User: What chemical problem does this site on the GCN5 N-acetyltransferase from Rhodobacterales pose for a nanobody?

Target sequence: MDVRIRPLVRDDSAAVGRIFFLAVHEGTRTAYTAAERLAWAGETIDLASWATRVAQLQGRVAELNGEPVGVMTIDARGYIDLAFVLPSCAGRGIGARLLRACAARAADLGATALSAHASLVARPFFEAQGWHVEAQEIVERRGVPLRRFRMTGPLPTDR

Starting nanobody: QVQLQESGGGLVQAGGSLRLSCAASGSIFSLSDNGWYRQAPGKQRELLASISSGGKAKYADSVKDRFTISRDNAKNTVYLQINSLKPEDTAVYYCNSEAPYPFSRNYNYWGQGTQVTVSS

The two are predicted to dock like this:
């Protein structure tokens, strides 16, 4: 498997939207109902919204054979806003590679810890990376309650 | 922090129209989805209309012929045009701003509401 990690760029917005859409609608079926997935990711990919959002995010993209298959974003304070891998590529260590690259960038920018609001599906991934749950929360999206976990994690010590 | 302020409510005769405004303060308006909800006394709050940050609008079936949502990103404002009002439209109307994704740091903000009263 030839996976490359590279910086997220503005032109990735369509790929990011696709990865997110498939990861939610297909990748979370064991944890979220169809109504919950619809509220979370919408019925279709809203390309205009993704163009606006990606322009204001920084992070990394994972490519398999030149195709974007994963994305993770991180800000200077160490907050991860997006963390998604295509369902067809899940379980192959791509998320961990994205996290390592994002964490190294946050450390270079002076972050002292990492944090995110994780879904039911993302929580085990972050726990396997040494993160822990600070709080369980319920938020409403388009009238549908969704469970999420506020999580924190350590910066890598061997860099 | 985002703060939302609704305006444009009031007393109106059946068949009339109102334009509700929701002015947002704060830096995330252009990324946010916005919605208008209403709550009549003793009822649960109901979603009437939503508009994405990219301008895509959706409506509840009960109002789609009479209500129009729009947004003006330059003014950080969301509007709800409510036409052909009926006494059963009497409620407090709330605007809502939601971060684009529920797993983001800053997620959800509500206004204080504006009263719409429709006389028969």
């Amino acid at each position: 498997m030839d996976v490359r990690i590279r910086p997220l760029v503005r032109d990735d917005s369509a790929a990011v939207g696709r990865i997110f859409f498939l990861a939610v609608h297909e990748g979370t079926r064991t944890a979220y109902t169809a109504a919950e997935r619809l509220a979370w990711a919408g019925e279709t990919i809203d390309l205009a919204s993704w163009a606006t959002r990606v322009a204001q995010l920084q992070g990394r993209v994972a490519e398999l054979n030149g195709e974007p298959v994963g994305v993770m974003t991180i800000d200077a304070r160490g907050y991860i806003d997006l963390a998604f891998v295509l369902p067809s590529c899940a379980g192959r260590g791509i998320g961990a590679r994205l996290l390592r690259a994002c964490a190294a960038r946050a450390a270079d920018l002076g972050a002292t810890a990492l944090s995110a609001h994780a879904s039911l599906v993302a929580r085990p991934f972050f726990e396997a990376q040494g993160w822990h749950v600070e709080a369980q929360e319920i938020v409403e999206r388009r009238g549908v309650p969704l469970r999420r976990f506020r999580m924190t994690g350590p910066l890598p010590t061997d860099r | 922090q985002v703060q939302l302020q609704e305006s444009g409510g009031g007393l109106v005769q059946a068949g009339g129209s109102l334009r509700l405004s929701c002015a947002a303060s704060g830096s995330i308006f252009s990324l946010s989805d916005n919605g208008w909800y209403r709550q009549a006394p003793g009822k649960q709050r109901e979603l009437l209309a939503s508009i994405s940050s990219g301008g895509k609008a959706k409506y509840a079936d009960s109002v789609k012929d009479r209500f129009t949502i729009s947004r003006d990103n330059a003014k950080n404002t969301v509007y709800l045009q409510i036409n052909s009002l009926k006494p059963e439209d009497t409620a407090v109307y709330y605007c809502n701003s939601e971060a684009p994704y529920p797993f983001s740091r800053n997620y959800n903000y509500w206004g204080q509401g504006t009263q719409v009263t429709v006389s028969s």

Advisor: The site mixes aromatic surface, including target Phe20, Trp40 and Trp50, with charges of both signs, such as Asp46, Asp81, Arg141 and Arg142. A binder has to cover the rings while giving nearby charges suitable partners. All structures and binding outcomes here come from computation, and none is measured. Numbering is sequential along each chain, with no antibody scheme.

User: What happens on changing the binder's serine 53 to isoleucine?

Advisor: The predicted effect is neutral. This CDR2 residue trades a hydrogen bond to target Ser49 for nonpolar contact with Ser49 and Thr52, apparently an even exchange. The starting design remains the running best.

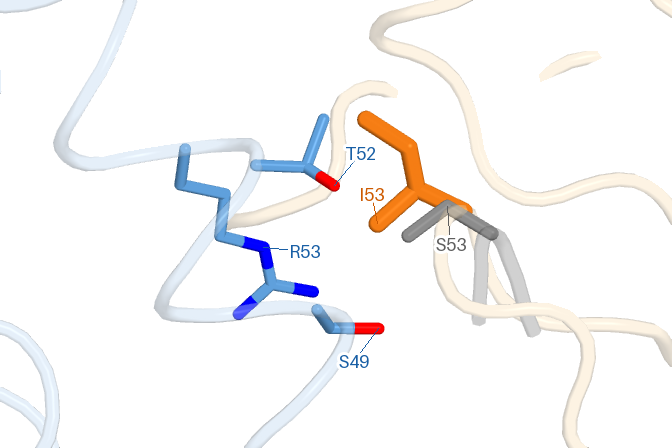
Serine 53 to isoleucine near target Ser49, Thr52 and Arg53, with the old side chain gray, the new one orange and target residues blue. These views use one predicted model apiece and draw its polar contacts as dashes; a bond that most other predictions lack is treated as absent in the text.

User: And alanine 99 to valine, in CDR3?

Advisor: It is expected neither to help nor to hurt. Ala99 makes a backbone hydrogen bond to target Arg141, whereas valine finds no lasting partner. The binder shifts: its Phe103 gains target Leu146, while its Leu31, Asp33 and Lys56 lose contact with target Gln56, Arg142 and Thr44, respectively. Why those losses cost so little is unclear. The change is not kept.

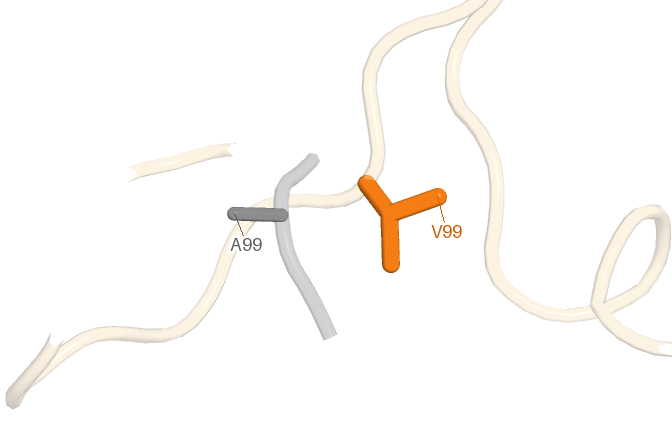
Alanine 99 to valine, with no target residue close enough to be drawn.

User: What about lysine 58 to isoleucine, in CDR2?

Advisor: The predicted effect is strongly positive. Lysine only grazes target Glu43, and isoleucine only grazes target Arg142, so the contacts hardly account for the gain. An uncharged side chain may simply sit more comfortably beside that arginine. This variant becomes the running best.

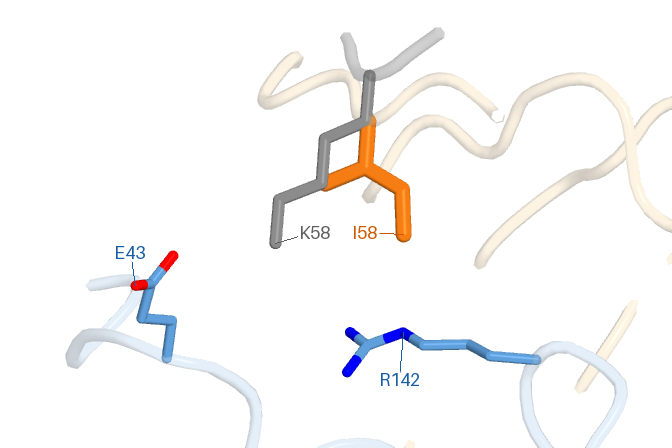
Lysine 58 to isoleucine, with target Glu43 and Arg142.

User: How does tyrosine 101 to tryptophan compare with that?

Advisor: Predicted binding is essentially unchanged. In CDR3, Tyr101 lies against target Phe20, Arg53, Asp81 and Leu82 and hydrogen bonds to Asp81. Tryptophan keeps those neighbours, adds Trp50 and bonds to the Asp81 backbone instead. The pocket seems to accept either ring, and tyrosine stays.

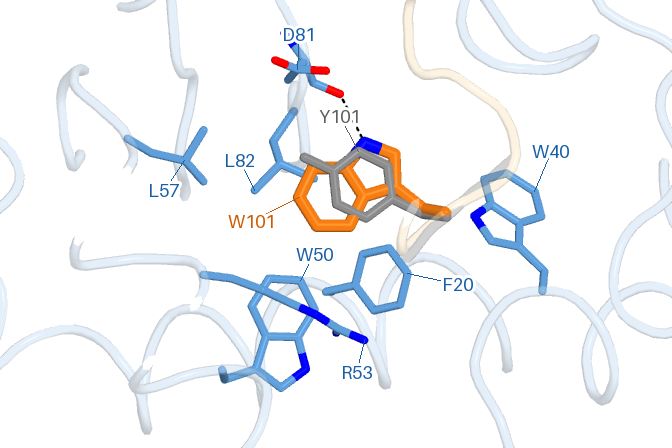
Tyrosine 101 to tryptophan among target Phe20, Trp40, Trp50, Arg53, Leu57, Asp81 and Leu82.

User: What does serine 52 to aspartate do?

Advisor: It is expected to hurt. The CDR2 serine hydrogen bonds to target Asp46 and Ser49, while aspartate merely brushes Arg142. The binder also loses its hydrogen bonds from Ser53 to target Ser49 and from Tyr37 to the Gly143 backbone, along with Leu31's contact with Gln56. A carboxylate cannot donate a hydrogen bond as the hydroxyl does, and Asp46 probably repels it. Serine is retained.

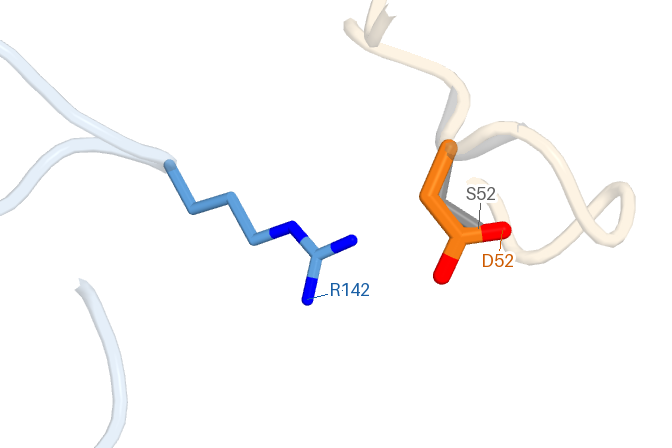
Serine 52 to aspartate near target Arg142, with the old binder laid onto the new pose.

User: Suppose a variant combines serine 52 to threonine, serine 53 to proline and serine 104 to glycine?

Advisor: Together they are expected to hurt badly. Thr52 and Pro53 lose the serines' hydrogen bonds in the region of target Asp46 and Ser49, keeping only faint contact. In CDR3, Gly104 gives up the bond to target Asp81, though its backbone still binds Arg148 and now reaches Tyr79 and His117. Binder Phe103 gains target Tyr32. Losing the serine hydrogen bonds is a plausible cause, but no single change can be blamed, and none is carried forward.

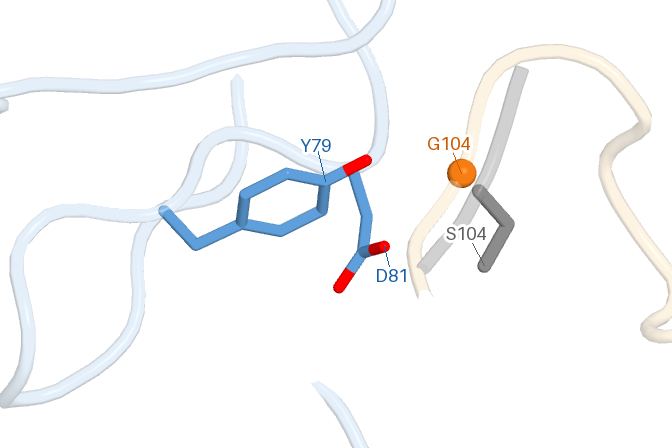
Serine 104 to glycine, with target Tyr79 and Asp81.

User: And serine 104 to aspartate alone?

Advisor: The predicted effect is strongly negative. Ser104 hydrogen bonds to target Asp81 and, through its backbone, to Arg148. With aspartate, the complex cannot be modelled reliably, so the new contacts are unknown. Placing one carboxylate beside another is a likely problem. The running best stands.

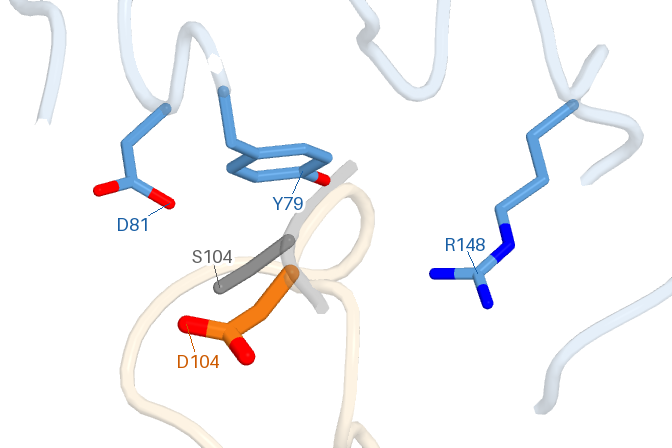
Serine 104 to aspartate, with target Tyr79, Asp81 and Arg148.

User: What about serine 104 to phenylalanine?

Advisor: This is also expected to hurt greatly, again with no trustworthy binding arrangement. Phenylalanine has no hydroxyl to offer target Asp81 and needs far more room. With the aspartate result, that suggests a confined spot suited to a small, neutral, polar residue. Serine stays.

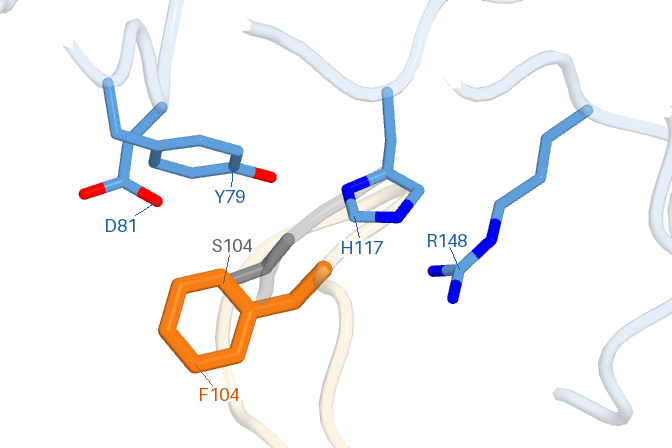
Serine 104 to phenylalanine, with target Tyr79, Asp81, His117 and Arg148.

User: How does serine 53 to isoleucine fare now that the binder carries Ile58?

Advisor: Here it is expected to help. The local exchange is as before, a hydrogen bond to target Ser49 for contact with Ser49 and Thr52, but binder Phe103 also gains target Tyr32 and Leu146. Perhaps CDR3 seats better in this setting, which would explain why one change has different outcomes in different designs. Ile53 joins the running best.

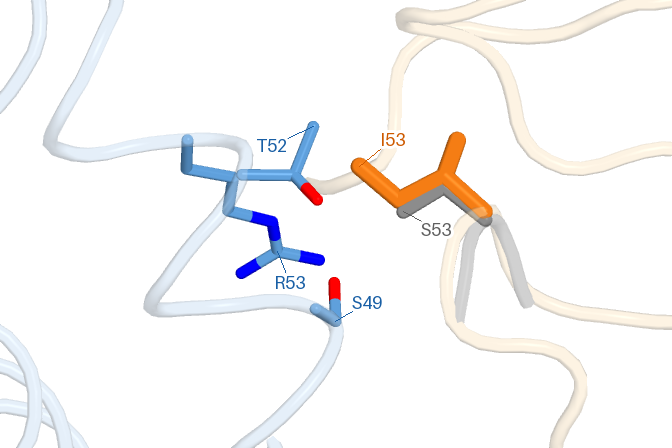
Serine 53 to isoleucine, with target Ser49, Thr52 and Arg53.

User: What of lysine 56 to tyrosine, proline 100 to tyrosine and arginine 105 to asparagine together?

Advisor: Their predicted effect is severely negative, and no dependable complex emerges. In the running best, Lys56 of CDR2 hydrogen bonds to target Thr44 and rests against Asp46. In CDR3, Pro100 touches target Arg53 and bonds through its backbone to Arg141, while Arg105 forms a salt bridge with Asp75 and holds Tyr79. Removing positive charges near target aspartates could be costly, as could freeing the loop from proline's constraint, but this variant cannot separate those causes. It is set aside.

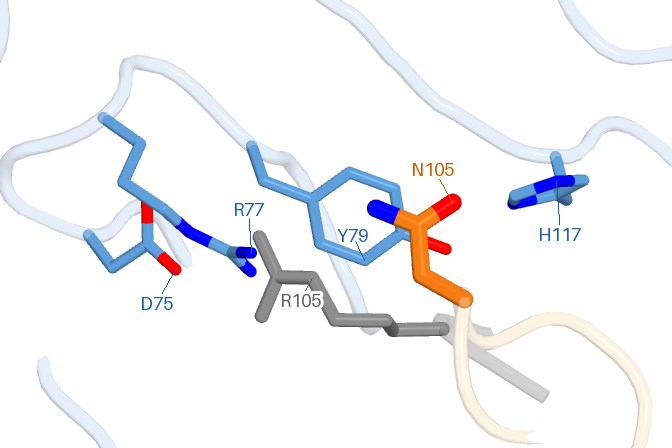
Arginine 105 to asparagine, with target Asp75, Arg77, Tyr79 and His117.

User: And serine 52 to threonine by itself?

Advisor: The predicted effect is negative. Threonine keeps serine's hydrogen bond to target Asp46 and adds one to Ser49, so the contacts do not explain the decline. Its extra methyl group may fit awkwardly. Ser52 remains.

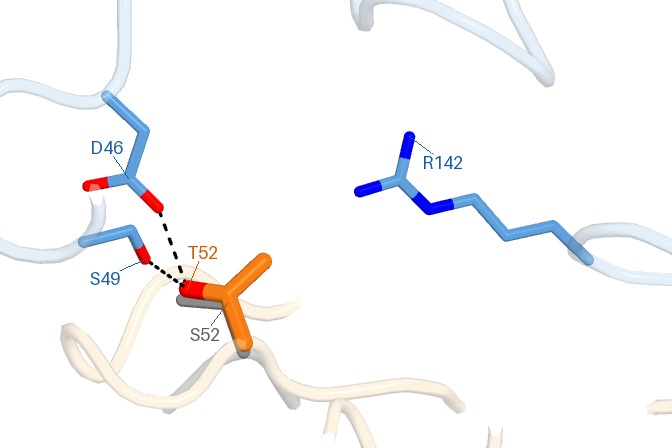
Serine 52 to threonine, with target Asp46, Ser49 and Arg142.

User: What follows from combining leucine 31 to glycine, alanine 99 to proline and tyrosine 101 to tryptophan?

Advisor: The combination is expected to help. In CDR1, Gly31 gives up leucine's contact with target Gln56. Pro99 keeps the backbone bond to target Arg141 and adds contact with Val139, perhaps also stiffening CDR3. Trp101 occupies tyrosine's pocket and adds a hydrogen bond to the target's Asp81 backbone.

In the binder framework, Tyr37 gains contact with target Gly143, and Arg45 forms a salt bridge with Glu140. Binder Glu98 now lies against target Arg141 without its salt bridge, Asp33 loses its bridge to Arg142, and Phe103 leaves Leu146. Tryptophan alone is neutral in an earlier design, and the credit here belongs to the set. All three changes enter the running best.

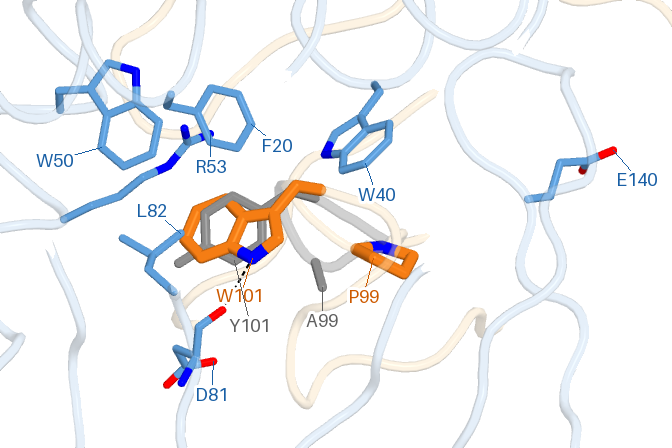
Tyrosine 101 to tryptophan and alanine 99 to proline, with target Phe20, Trp40, Trp50, Arg53, Asp81, Leu82 and Glu140.

User: What about lysine 56 to leucine, isoleucine 58 to aspartate and tryptophan 101 to arginine?

Advisor: These are expected to hurt a great deal, and the model finds no convincing fit. The variant removes Lys56 from target Thr44 and Asp46, Ile58 from its contact with Arg142, and Trp101 from the pocket of Phe20, Trp50, Arg53 and Leu82. Arginine in that largely nonpolar pocket, next to another arginine, looks unfavorable, though any of the changes could contribute. None is kept.

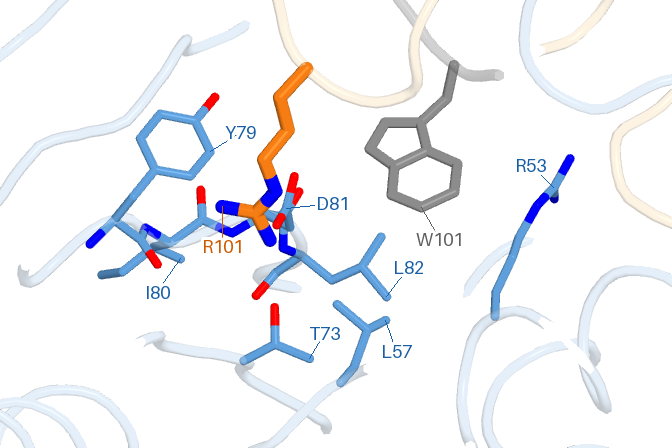
Tryptophan 101 to arginine, laid onto the earlier design's pose, with target Arg53, Leu57, Thr73, Tyr79, Ile80, Asp81 and Leu82.

User: And serine 50 to aspartate, in CDR2?

Advisor: The predicted effect is negligible. Serine scarcely reaches target Arg142, while aspartate lies against it and forms a salt bridge. Binder Asp33 also gains contact with target Arg141, and Glu98 regains its bridge there. The cost of stripping water from these charges may cancel the benefit. The running best keeps serine.

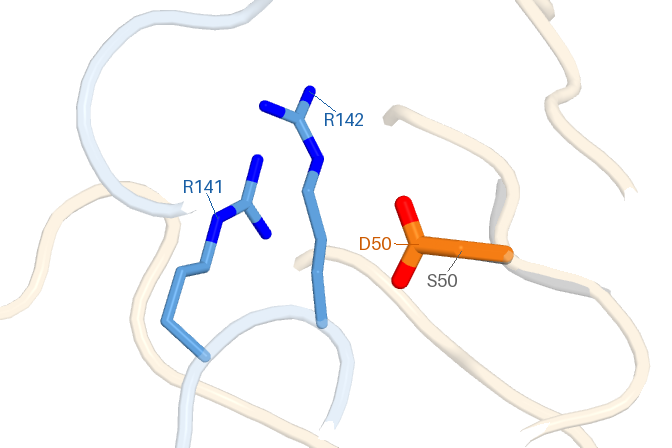
Serine 50 to aspartate, with target Arg141 and Arg142.

User: What does proline 100 to tyrosine do alone?

Advisor: It is expected to hurt. Tyrosine keeps the backbone bond to target Arg141 and adds contact with Trp50 and Arg53. Further along CDR3, however, Ser104 loses its backbone bond to target Tyr79, and Arg105 loses its backbone bond and salt bridge to Asp81. Proline may hold the loop in a shape that serves those residues, and it stays.

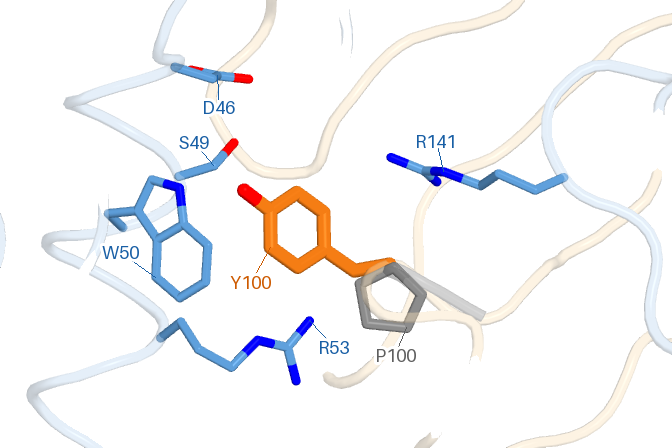
Proline 100 to tyrosine, with target Asp46, Ser49, Trp50, Arg53 and Arg141.

User: Which design is best overall, and what does this target want?

Advisor: The best carries Gly31, Ile53, Ile58, Pro99 and Trp101. It is predicted to bind far better than the start, with a confidently modelled interface.

Final nanobody: QVQLQESGGGLVQAGGSLRLSCAASGSIFSGSDNGWYRQAPGKQRELLASISIGGKAIYADSVKDRFTISRDNAKNTVYLQINSLKPEDTAVYYCNSEPPWPFSRNYNYWGQGTQVTVSS

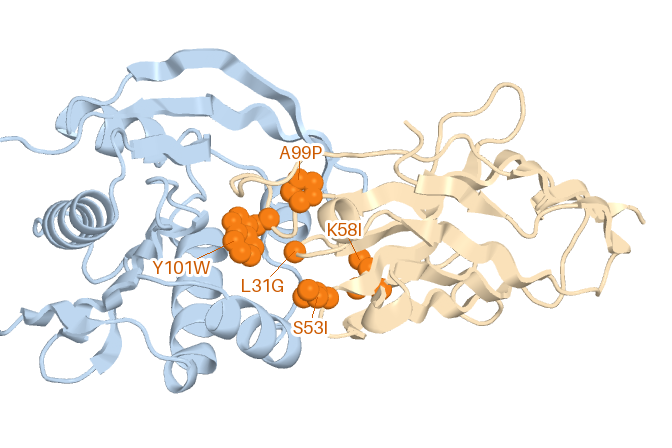
The whole final complex, with the target pale blue, the binder pale orange and side chains that differ from the start as orange spheres.

The predictions favor an interface centred on CDR3, with proline at 100 and a large aromatic residue at 101 against target Phe20, Trp50 and Leu82. Position 104 does best as serine, beside an Arg105 that pairs with target Asp75 and Asp81. Binder Pro102 and Phe103 cover target Trp40, though neither is varied, and Gly31 and Pro99 are supported only in combination.

In CDR2, the predictions favor serine at 52 facing target Asp46, isoleucine at 58 beside Arg142 and, with that in place, isoleucine at 53 against Ser49 and Thr52. Lys56 is sensible to keep, although it is only ever replaced alongside other changes.

They disfavor aspartate or threonine at 52, aspartate or a bulky ring at 104, and tyrosine at 100. An added salt bridge or ring contact does not ensure better predicted binding, especially when it disturbs the hydrogen bonds anchoring CDR3.